The target is the ribosomal processing cysteine protease Prp from Leptospira: MIRIRITRTGEFYSSLESEGHSSVSFGKKGENLLCSAVSVLVQTLYLYLLQSGKTKPAEVRDGYLRFEVLEQDVLIQNSFDLVLSGLKNLKNQYPTEIELIGVPENGT

The starting binder is a nanobody of 123 residues: QVQLQESGGGLVQAGSSLRLACAATGSTSGILAVGWYRQAPGKQRGMVAIIYSNGNIHYADSVKGRFTISRDNAKNTVYLQMNSLKPEDTATYYCHAAKLGGPGSPGPEEQYWGQGTQVTVSS

Predicted structure:
């Protein structure tokens, strides 16, 4: 189970926490692909925001990543929304392998 | 690999100034952010100031207006100018760098810490 937790302050995204691994969904190679797809989406969001000066350096360890944004602006909102669209698509394809917490259900 | 070396700490009286330096050596290409953190005895380590590769700067509220972070790219050195020092600023100050993760990295970035430099502000 991969768990993605989004925190918001009002309507603005404020943090993302990703934890866990999926090792059982589609055999050995299928398992690696889903974890890799989630990891790329989450890490892309984090690195883009870090390079833009919008987040503090993350807390990272094996199977865990957490970061907080430093402000509230449209760049951050759009970046989260883009990545959440991908994560919701993966959740729809692998509903028992991914949990999305604190994510709006509307339209995605 | 990146090595960070802090310097400029010391014992000073309240109201004085100090300038800390963090010299980066090794594979410094791809550094995204360099920051100063501090930890006082019995307290958790906290962010003081961060300068990003795009030039953005973020300060902790407790130091805004008194501390200034700056960068000299030619020397791969980040400075923390600390003015109007207070006894509450007494801590070990650590330099921290976040760099893009390379081949075999367990995460999207690599993080490095210096050894720390002591700043003591007497009343």
């Amino acid at each position: 189970m991969i768990r993605i937790r989004i925190t918001r302050t009002g309507e603005f995204y404020s943090s993302l926490e990703s934890e866990g691994h999926s090792s059982v969904s589609f055999g050995k190679k299928g398992e690696n692909l889903l974890c890799s797809a989630v990891s790329v989406l989450v890490q892309t969001l984090y690195l883009y925001l870090l390079q833009s000066g919008k987040t503090k350096p993350a807390e990272v360890r094996d199977g865990y990543l957490r970061f907080e944004v430093l402000e509230q602006d449209v760049l951050i909102q759009n970046s989260f929304d883009l990545v959440l669209s991908g994560l919701k698509n993966l959740k729809n394809q692998y509903p028992t392998e991914i949990e999305l917490i604190g994510v709006p259900e509307n339209g995605t | 690999q990146v090595q960070l070396q802090e310097s400029g700490g010391g014992l000073v009286q309240a109201g004085s100034s100090l300038r800390l330096a963090c010299a980066a050596t090794g594979s410094t290409s791809g550094i995204l952010a360099v920051g100063w953190y501090r930890q006082a005895p019995g307290k958790q380590r906290g962010m003081v100031a961060i300068i990003y590769s795009n030039g953005n700067i973020h300060y902790a509220d407790s130091v805004k207006g008194r501390f200034t972070i700056s960068r000299d790219n030619a020397k791969n050195t980040v400075y923390l100018q600390m003015n109007s020092l207070k006894p509450e600023d007494t801590a070990t100050y650590y330099c921290h760098a976040a760099k893009l993760g390379g081949p075999g990295s367990p995460g999207p970035e690599e993080q490095y810490w210096g050894q720390g430099t002591q700043v003591t502000v007497s009343s």

The site combines a helical stretch of the target (Gln43, Tyr46, Leu47, Leu50, Gln51, Ser52), the loop from Gly53 to Ala58, strand residues Val60 and Arg61, and loop residues Asp62, Leu70 and Glu71. Numbering is sequential along each chain, rather than by an antibody scheme. Every structure and binding effect here is computed, not measured. All mutations are in the binder, and each mutant is built on the running best, initially the starting design.

## Mutant 1: His58→Asp

Following His58→Asp, the complex is predicted to be less stable. His58, in CDR2, rests against the target's Leu70, whereas the mutant has no reliable pose. A short, charged carboxylate is probably a poor neighbour for leucine. His58 stays.

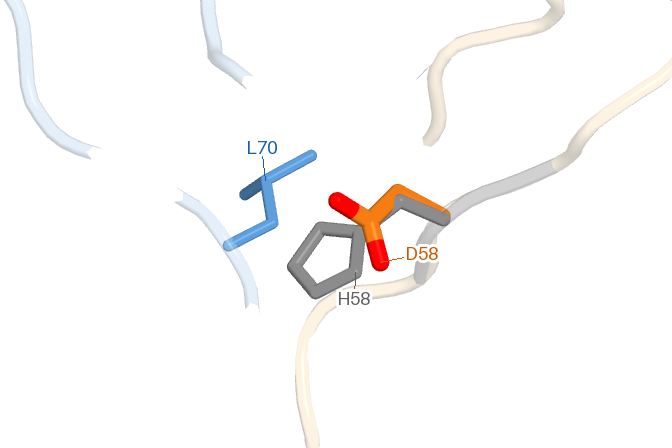
His58→Asp beside target Leu70, overlaid on the earlier pose, with the old side chain gray, the new one orange and target residues blue. In every panel, a dashed line is a polar contact in that particular model; the discussion ignores those that don't recur across predictions.

## Mutant 2: Pro108→Ala

Against the running best, Pro108→Ala likely loses on binding. This CDR3 proline lies against the target helix at Gln43, Tyr46 and Leu47. With alanine the binder cannot be placed confidently, perhaps because this version of the loop relies on the ring's packing and stiffness. Proline stays.

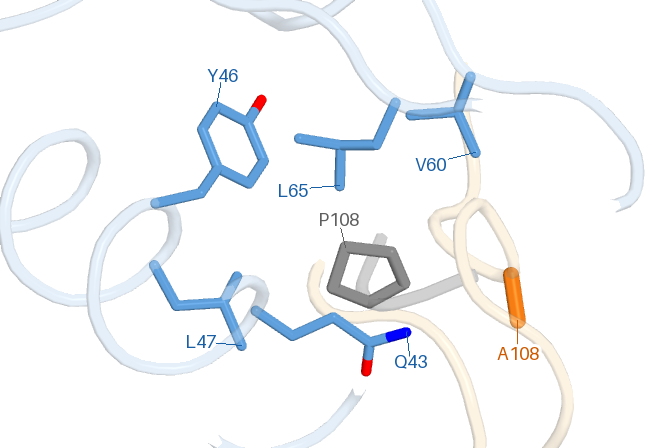
Pro108→Ala overlaid on the earlier pose, near target Gln43, Tyr46 and Leu47.

## Mutant 3: Gly107→Phe

Gly107→Phe possibly leaves predicted affinity unchanged. The CDR3 glycine makes no consistent contact, while phenylalanine reaches the target's Val60 and Arg61. The contacts do not explain why this extra packing earns nothing, and the mutation is not kept.

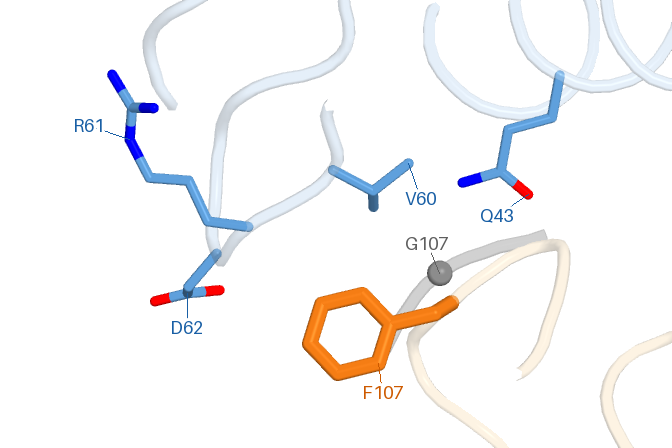
Gly107→Phe near target Val60 and Arg61.

## Mutant 4: Leu32→Arg

In predicted binding, Leu32→Arg presumably makes the binder inferior to the running best. Leu32, in CDR1, covers the target's Leu50 and Gln51; with arginine the pose becomes uncertain. A long, charged side chain probably suits this partly greasy patch badly, and leucine remains.

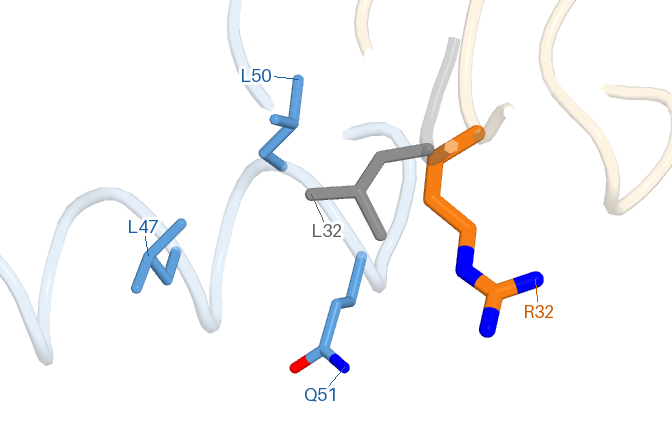
Leu32→Arg near target Leu47, Leu50 and Gln51.

## Mutant 5: Leu100→Ile

The modelled interface after Leu100→Ile is plausibly as stable as before. Leucine in CDR3 leans on the target's Leu47, while isoleucine only grazes Gln51. That contact seems to contribute little here, and the running best is unchanged.

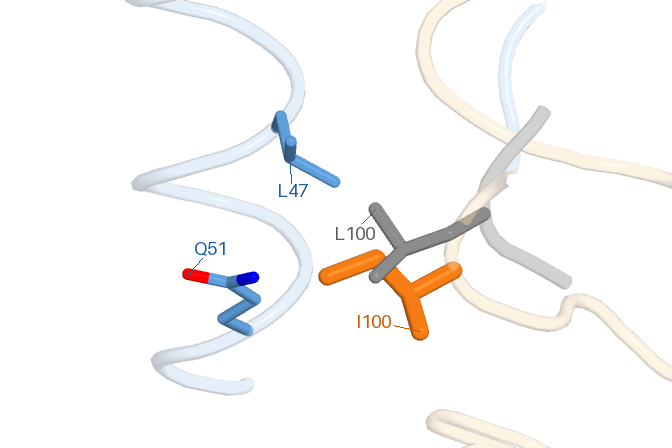
Leu100→Ile near target Leu47 and Gln51.

## Mutant 6: Tyr52→Phe

Following Tyr52→Phe, the complex is predicted to be far more stable. The CDR2 ring still sits against the target's Gly53 and Leu70, but gives up its hydrogen bond to the Thr55 backbone. Meanwhile the binder's His58 gains hydrogen bonds to the Gly53 backbone and to Glu71, against which it also packs. Removing the hydroxyl may let CDR2 settle more closely. This becomes the running best.

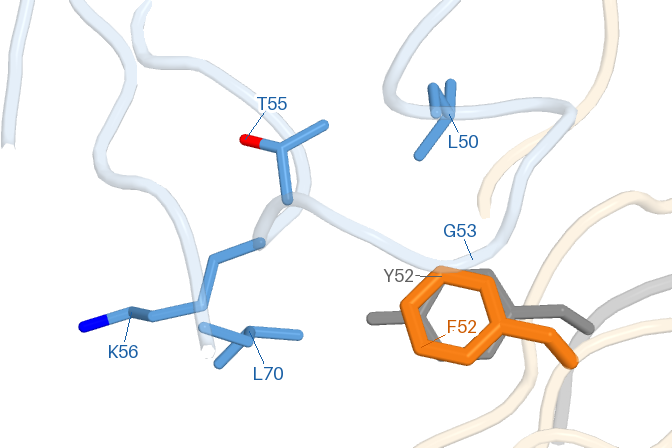
Tyr52→Phe near target Gly53, Thr55 and Leu70.

## Mutant 7: Leu32→Ile + Asn54→Phe + Pro108→Ser + Glu109→Ser

Against the running best, this mutant likely loses heavily on predicted binding. No dependable pose emerges. The mutations disturb packing by Leu32 and Pro108 on the target helix, along with hydrogen bonds from Asn54 to the target's Ser52 backbone and from Glu109 to Tyr46. No single change can be blamed, and none is kept.

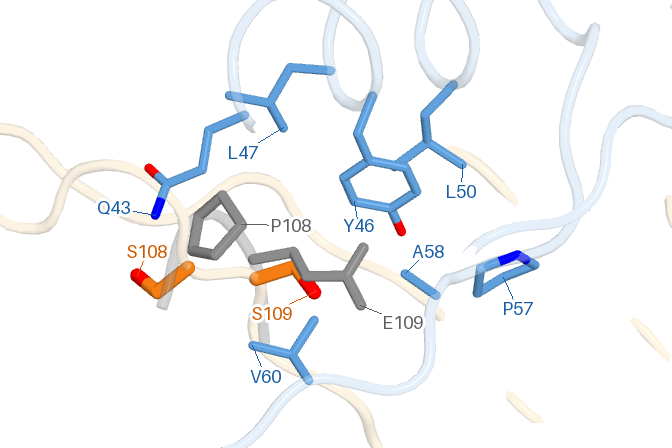
Pro108→Ser + Glu109→Ser overlaid on the earlier pose, near target Gln43, Tyr46 and Leu47.

## Mutant 8: Asn56→Ala

Asn56→Ala possibly makes no difference to predicted affinity. The CDR2 asparagine hydrogen-bonds to the backbone of the target's Ser52 and Gly53, whereas alanine just brushes Gly53. The binder's His58 also loses its bond to Glu71. These bonds appear dispensable here, but without a gain Asn56 stays.

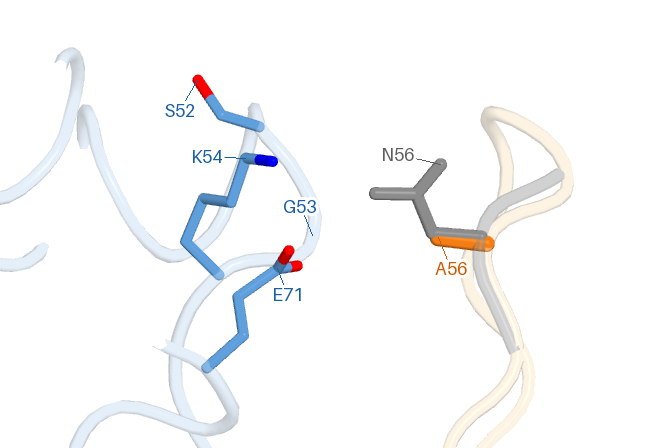
Asn56→Ala near target Ser52, Gly53 and Glu71.

## Mutant 9: Ile50→Leu + Asn56→Ser + Glu109→Ile + Gln111→Ile

In predicted binding, this combination presumably leaves the binder far inferior to the running best. Beforehand, Ile50 rests on the target's Lys56 and Asn56 bonds to the backbone, while Glu109 and Gln111 hydrogen-bond to Tyr46 and the Ala58 backbone. Isoleucine side chains cannot replace those CDR3 bonds, which may contribute to the unresolved pose. The set is dropped.

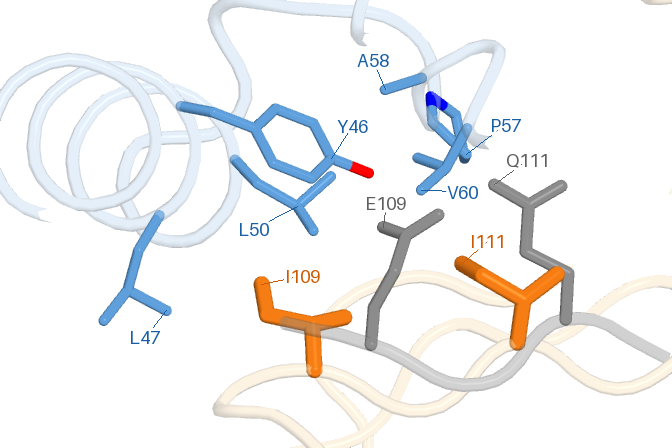
Glu109→Ile + Gln111→Ile near target Tyr46, Pro57 and Ala58.

## Mutant 10: Ile50→Leu + Phe52→Tyr + Asn56→Tyr + Leu100→Thr

The modelled interface after these mutations is plausibly far less stable, and its geometry is uncertain. Restoring Tyr52 reverses an earlier gain beside the target's Gly53 and Leu70, and a second tyrosine at 56 may crowd the same loop. The changes at Ile50 and the lightly engaged Leu100 cannot be judged separately. None is carried forward.

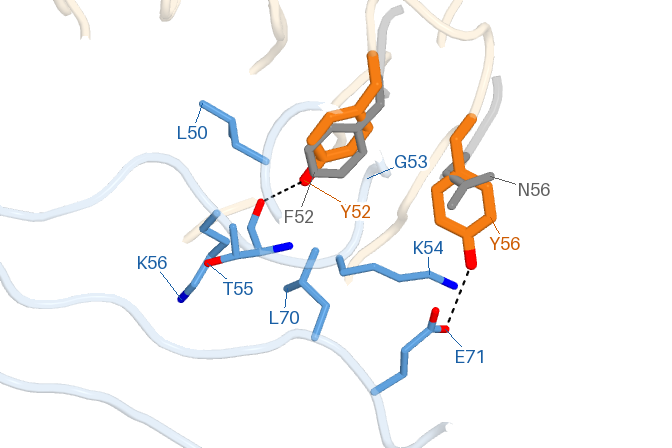
Phe52→Tyr + Asn56→Tyr near target Gly53, Thr55, Leu70 and Glu71.

## Mutant 11: Gly107→Phe

Following Gly107→Phe, now alongside Phe52, the complex is predicted to be more stable. Where glycine offers no lasting contact, the ring lies against the target's Gln43, Tyr46, Val60 and Leu65. This more hydrophobic seat than in mutant 3 may explain the different result. The mutant becomes the running best.

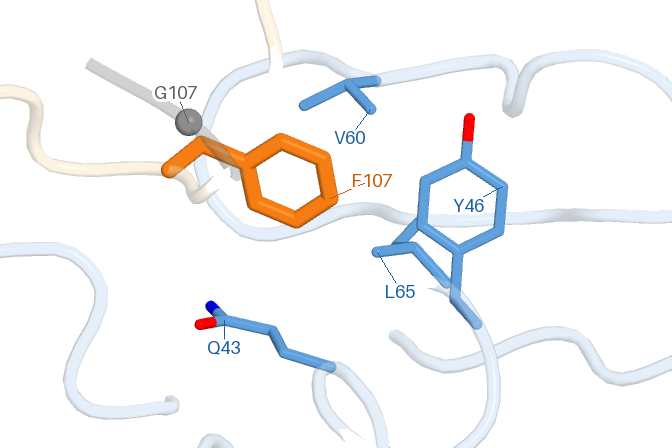
Gly107→Phe with target Gln43, Tyr46, Val60 and Leu65.

## Mutant 12: Ala98→Val

Against the running best, Ala98→Val likely loses on binding. This CDR3 residue keeps its contact with the target's Pro57 and adds Leu50, and framework Met47 reaches Leu70. However, the binder's Phe107 comes off Tyr46, suggesting that the extra bulk shifts the fit. Alanine stays.

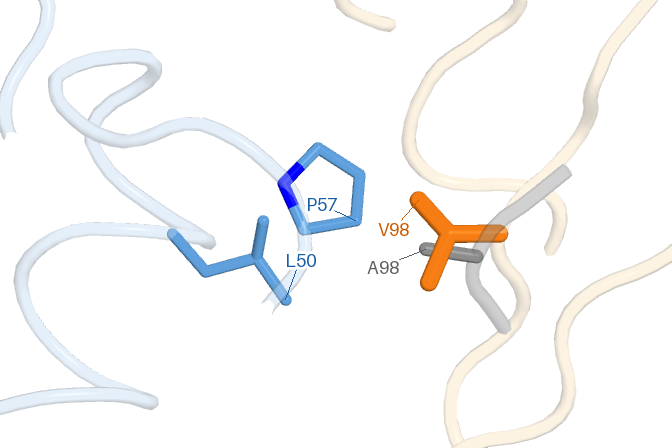
Ala98→Val near target Leu50 and Pro57.

## Mutant 13: Pro108→Ala

With Phe52 and Phe107 in place, Pro108→Ala signals a possible loss of predicted affinity. Proline's packing on the target's Gln43 and Leu47 dwindles to a glancing touch, and the binder's Asn56 loses its bond to the Ser52 backbone. With these neighbours, alanine seems to fill the space poorly, so proline is retained.

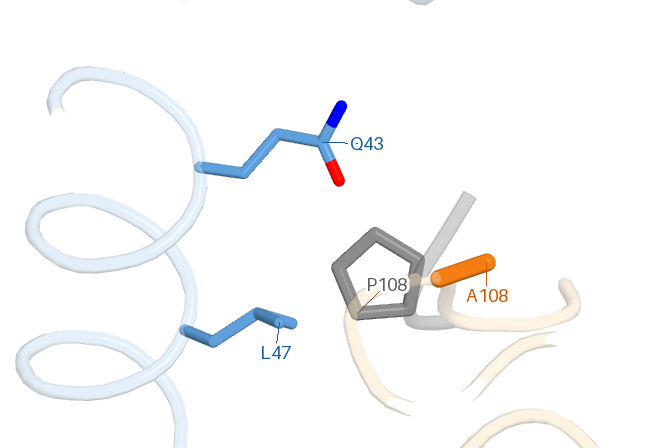
Pro108→Ala near target Gln43 and Leu47.

## Mutant 14: Asn54→Thr

In predicted binding, Asn54→Thr presumably makes the binder inferior to the running best. The CDR2 asparagine hydrogen-bonds to the target's Ser52 backbone, but threonine merely skims Gln51, Ser52 and Gly53. The binder's Asn56 also loses its bond to Gly53. The shorter, branched side chain probably cannot reach as the amide does, and Asn54 stays.

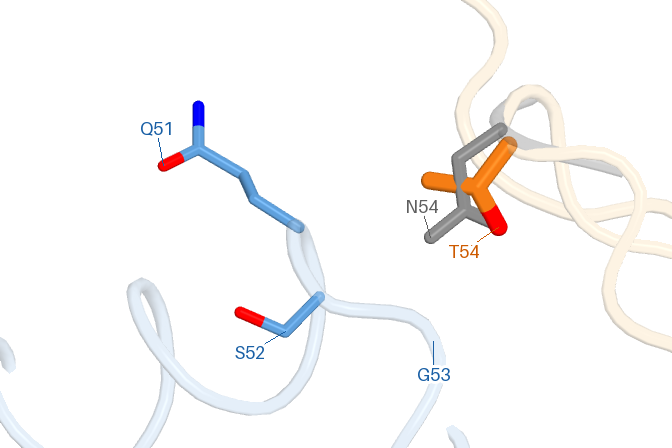
Asn54→Thr near target Gln51, Ser52 and Gly53.

## Mutant 15: Ile50→Leu

The modelled interface after Ile50→Leu is plausibly less stable. Both side chains, at the start of CDR2, lie against the target's Lys56, so the contacts do not explain the loss. Isoleucine is kept.

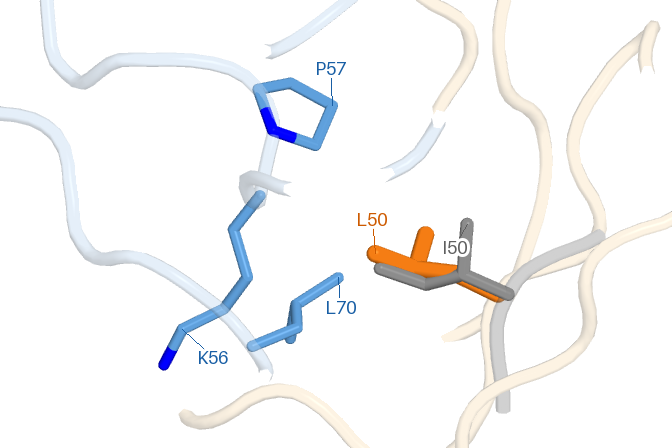
Ile50→Leu near target Lys56, Pro57 and Leu70.

## Mutant 16: Leu32→Ala + Asn56→Leu + Phe107→Pro + Pro108→Leu

Following these mutations, the complex is predicted to be far less stable. Ala32 keeps the target's Leu50 but loses Gln51, Leu56 makes no backbone hydrogen bonds, Pro107 abandons the aromatic seat, and Leu108 holds Gln43 without Leu47. The binder's Leu100 picks up Gln51, but His58 loses its bond to Glu71. The general thinning of contacts probably explains the result, and the set is discarded.

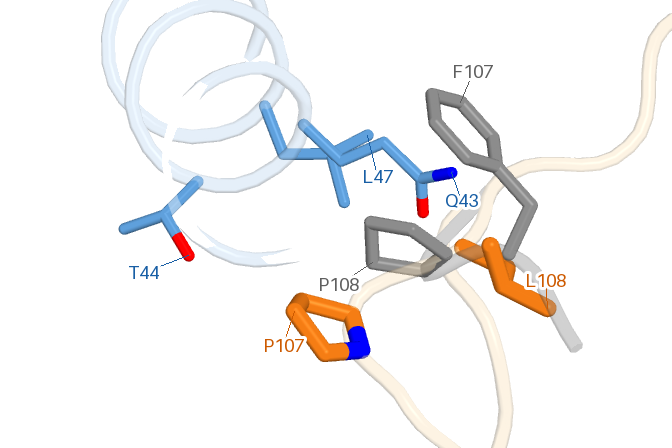
Phe107→Pro + Pro108→Leu near target Gln43, Thr44 and Leu47, with the old binder overlaid on the new pose.

## Mutant 17: Phe52→Ile + Asn54→Ser + Asn56→Asp + Glu109→Ser

Against the running best, this mutant likely loses by a wide margin on predicted binding. Its placement is unreliable. CDR2 gives up the ring on the target's Gly53 and Leu70 and both backbone-binding amides, while Glu109, which contacts Tyr46 and Leu50, is shortened. Asp56 might also repel the target's Glu71, though the causes cannot be separated. Nothing is kept.

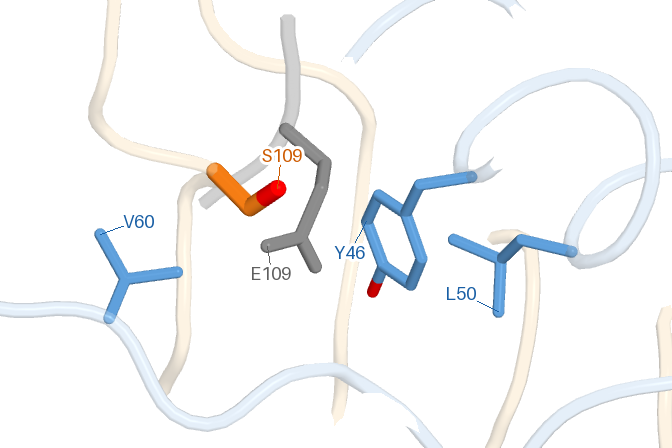
Glu109→Ser overlaid on the earlier pose, near target Tyr46, Leu50 and Val60.

## Mutant 18: Asn56→Lys + Phe107→Tyr + Pro108→Ala + Glu109→Thr

This combination signals a possible gain in predicted affinity. Lys56 trades backbone hydrogen bonds for packing on the target's Gly53 and a salt bridge to Glu71, despite the like charge of nearby Lys54. Tyr107 moves onto Val60 and Arg61 and hydrogen-bonds to the Asp62 backbone. Ala108 packs against Gln43 and Tyr46, and both it and Pro106 bond to Gln43 through their backbones. Thr109 preserves the bond to Tyr46.

The binder's Phe52 and Leu100 gain packing on Leu50 and Leu47 respectively, while Gln111 loses its bond to Ala58. Since Pro108→Ala is unfavorable alone, it may need the changed neighbours to reseat CDR3. No single mutation earns the credit, and all four enter the running best.

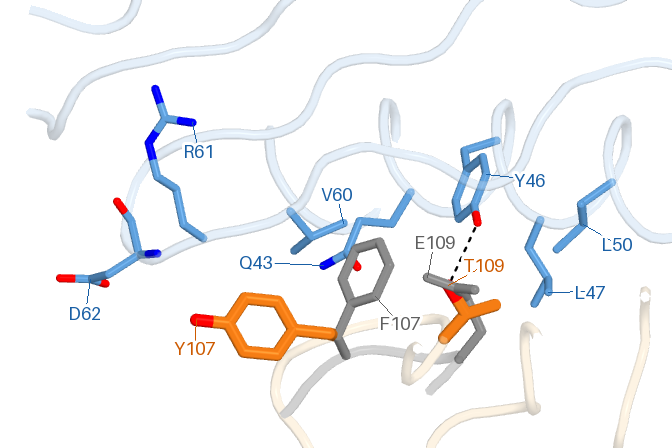
Phe107→Tyr + Glu109→Thr near target Tyr46, Val60, Arg61 and Asp62.

## Mutant 19: Leu32→Ser + Tyr107→Asn + Ala108→Tyr + Gln111→Phe

In predicted binding, this set presumably leaves the binder far inferior to the running best. Ser32 scarcely reaches the target's Leu50, Asn107 retains only Val60, and Tyr108 touches Gln43 without the backbone bond. The binder's Thr109 also loses its bond to Tyr46. Phe111 adds packing on Pro57, Ala58 and Val60, apparently too little to compensate. The set is not kept.

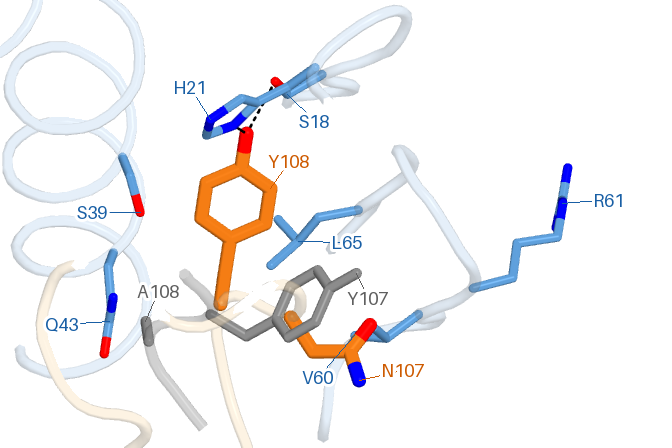
Ala108→Tyr + Tyr107→Asn near target Gln43, Val60 and Arg61, with the old binder overlaid on the new pose.

## What the target wants

The overall best is mutant 18: QVQLQESGGGLVQAGSSLRLACAATGSTSGILAVGWYRQAPGKQRGMVAIIFSNGKIHYADSVKGRFTISRDNAKNTVYLQMNSLKPEDTATYYCHAAKLGGPGSPYATEQYWGQGTQVTVSS

It differs from the start by Tyr52→Phe + Asn56→Lys + Gly107→Tyr + Pro108→Ala + Glu109→Thr, and is predicted to bind far better, with a confidently modelled interface.

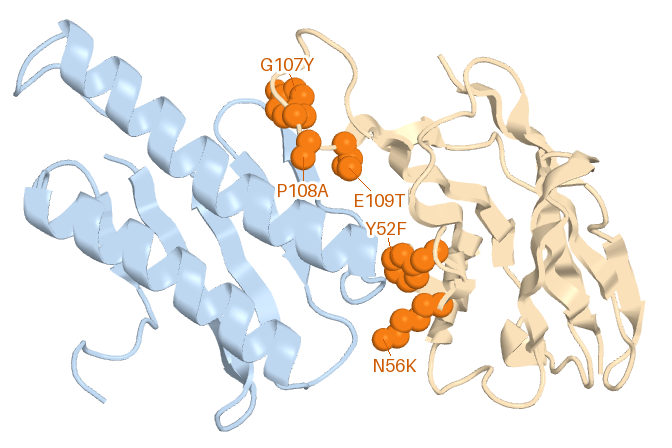
The final complex, with the target pale blue, the binder pale orange and the side chains that differ from the start as orange spheres.

In CDR2, the predictions favor phenylalanine at 52, without a hydroxyl, against the target's Leu50, Gly53 and Leu70. They favor isoleucine at 50, asparagine at 54 to reach the target backbone, and histidine at 58 beside Leu70 and Glu71. Position 56 tolerates alanine, and lysine there can pair with Glu71. In CDR1, leucine at 32 covers the target's Leu50 and Gln51.

In CDR3, they favor an aromatic ring at 107 near the target's Val60 once Phe52 is present, a small residue at 98 against Pro57, and a hydrogen-bonding partner for Tyr46 at 109. Position 100 accepts leucine or isoleucine. Position 108 prefers proline to alanine as a single change, with alanine succeeding only in the final combination.

The predictions argue against arginine at 32, aspartate at 58, leucine at 50, threonine at 54 and valine at 98, and against stripping several packing groups and hydrogen bonds at once.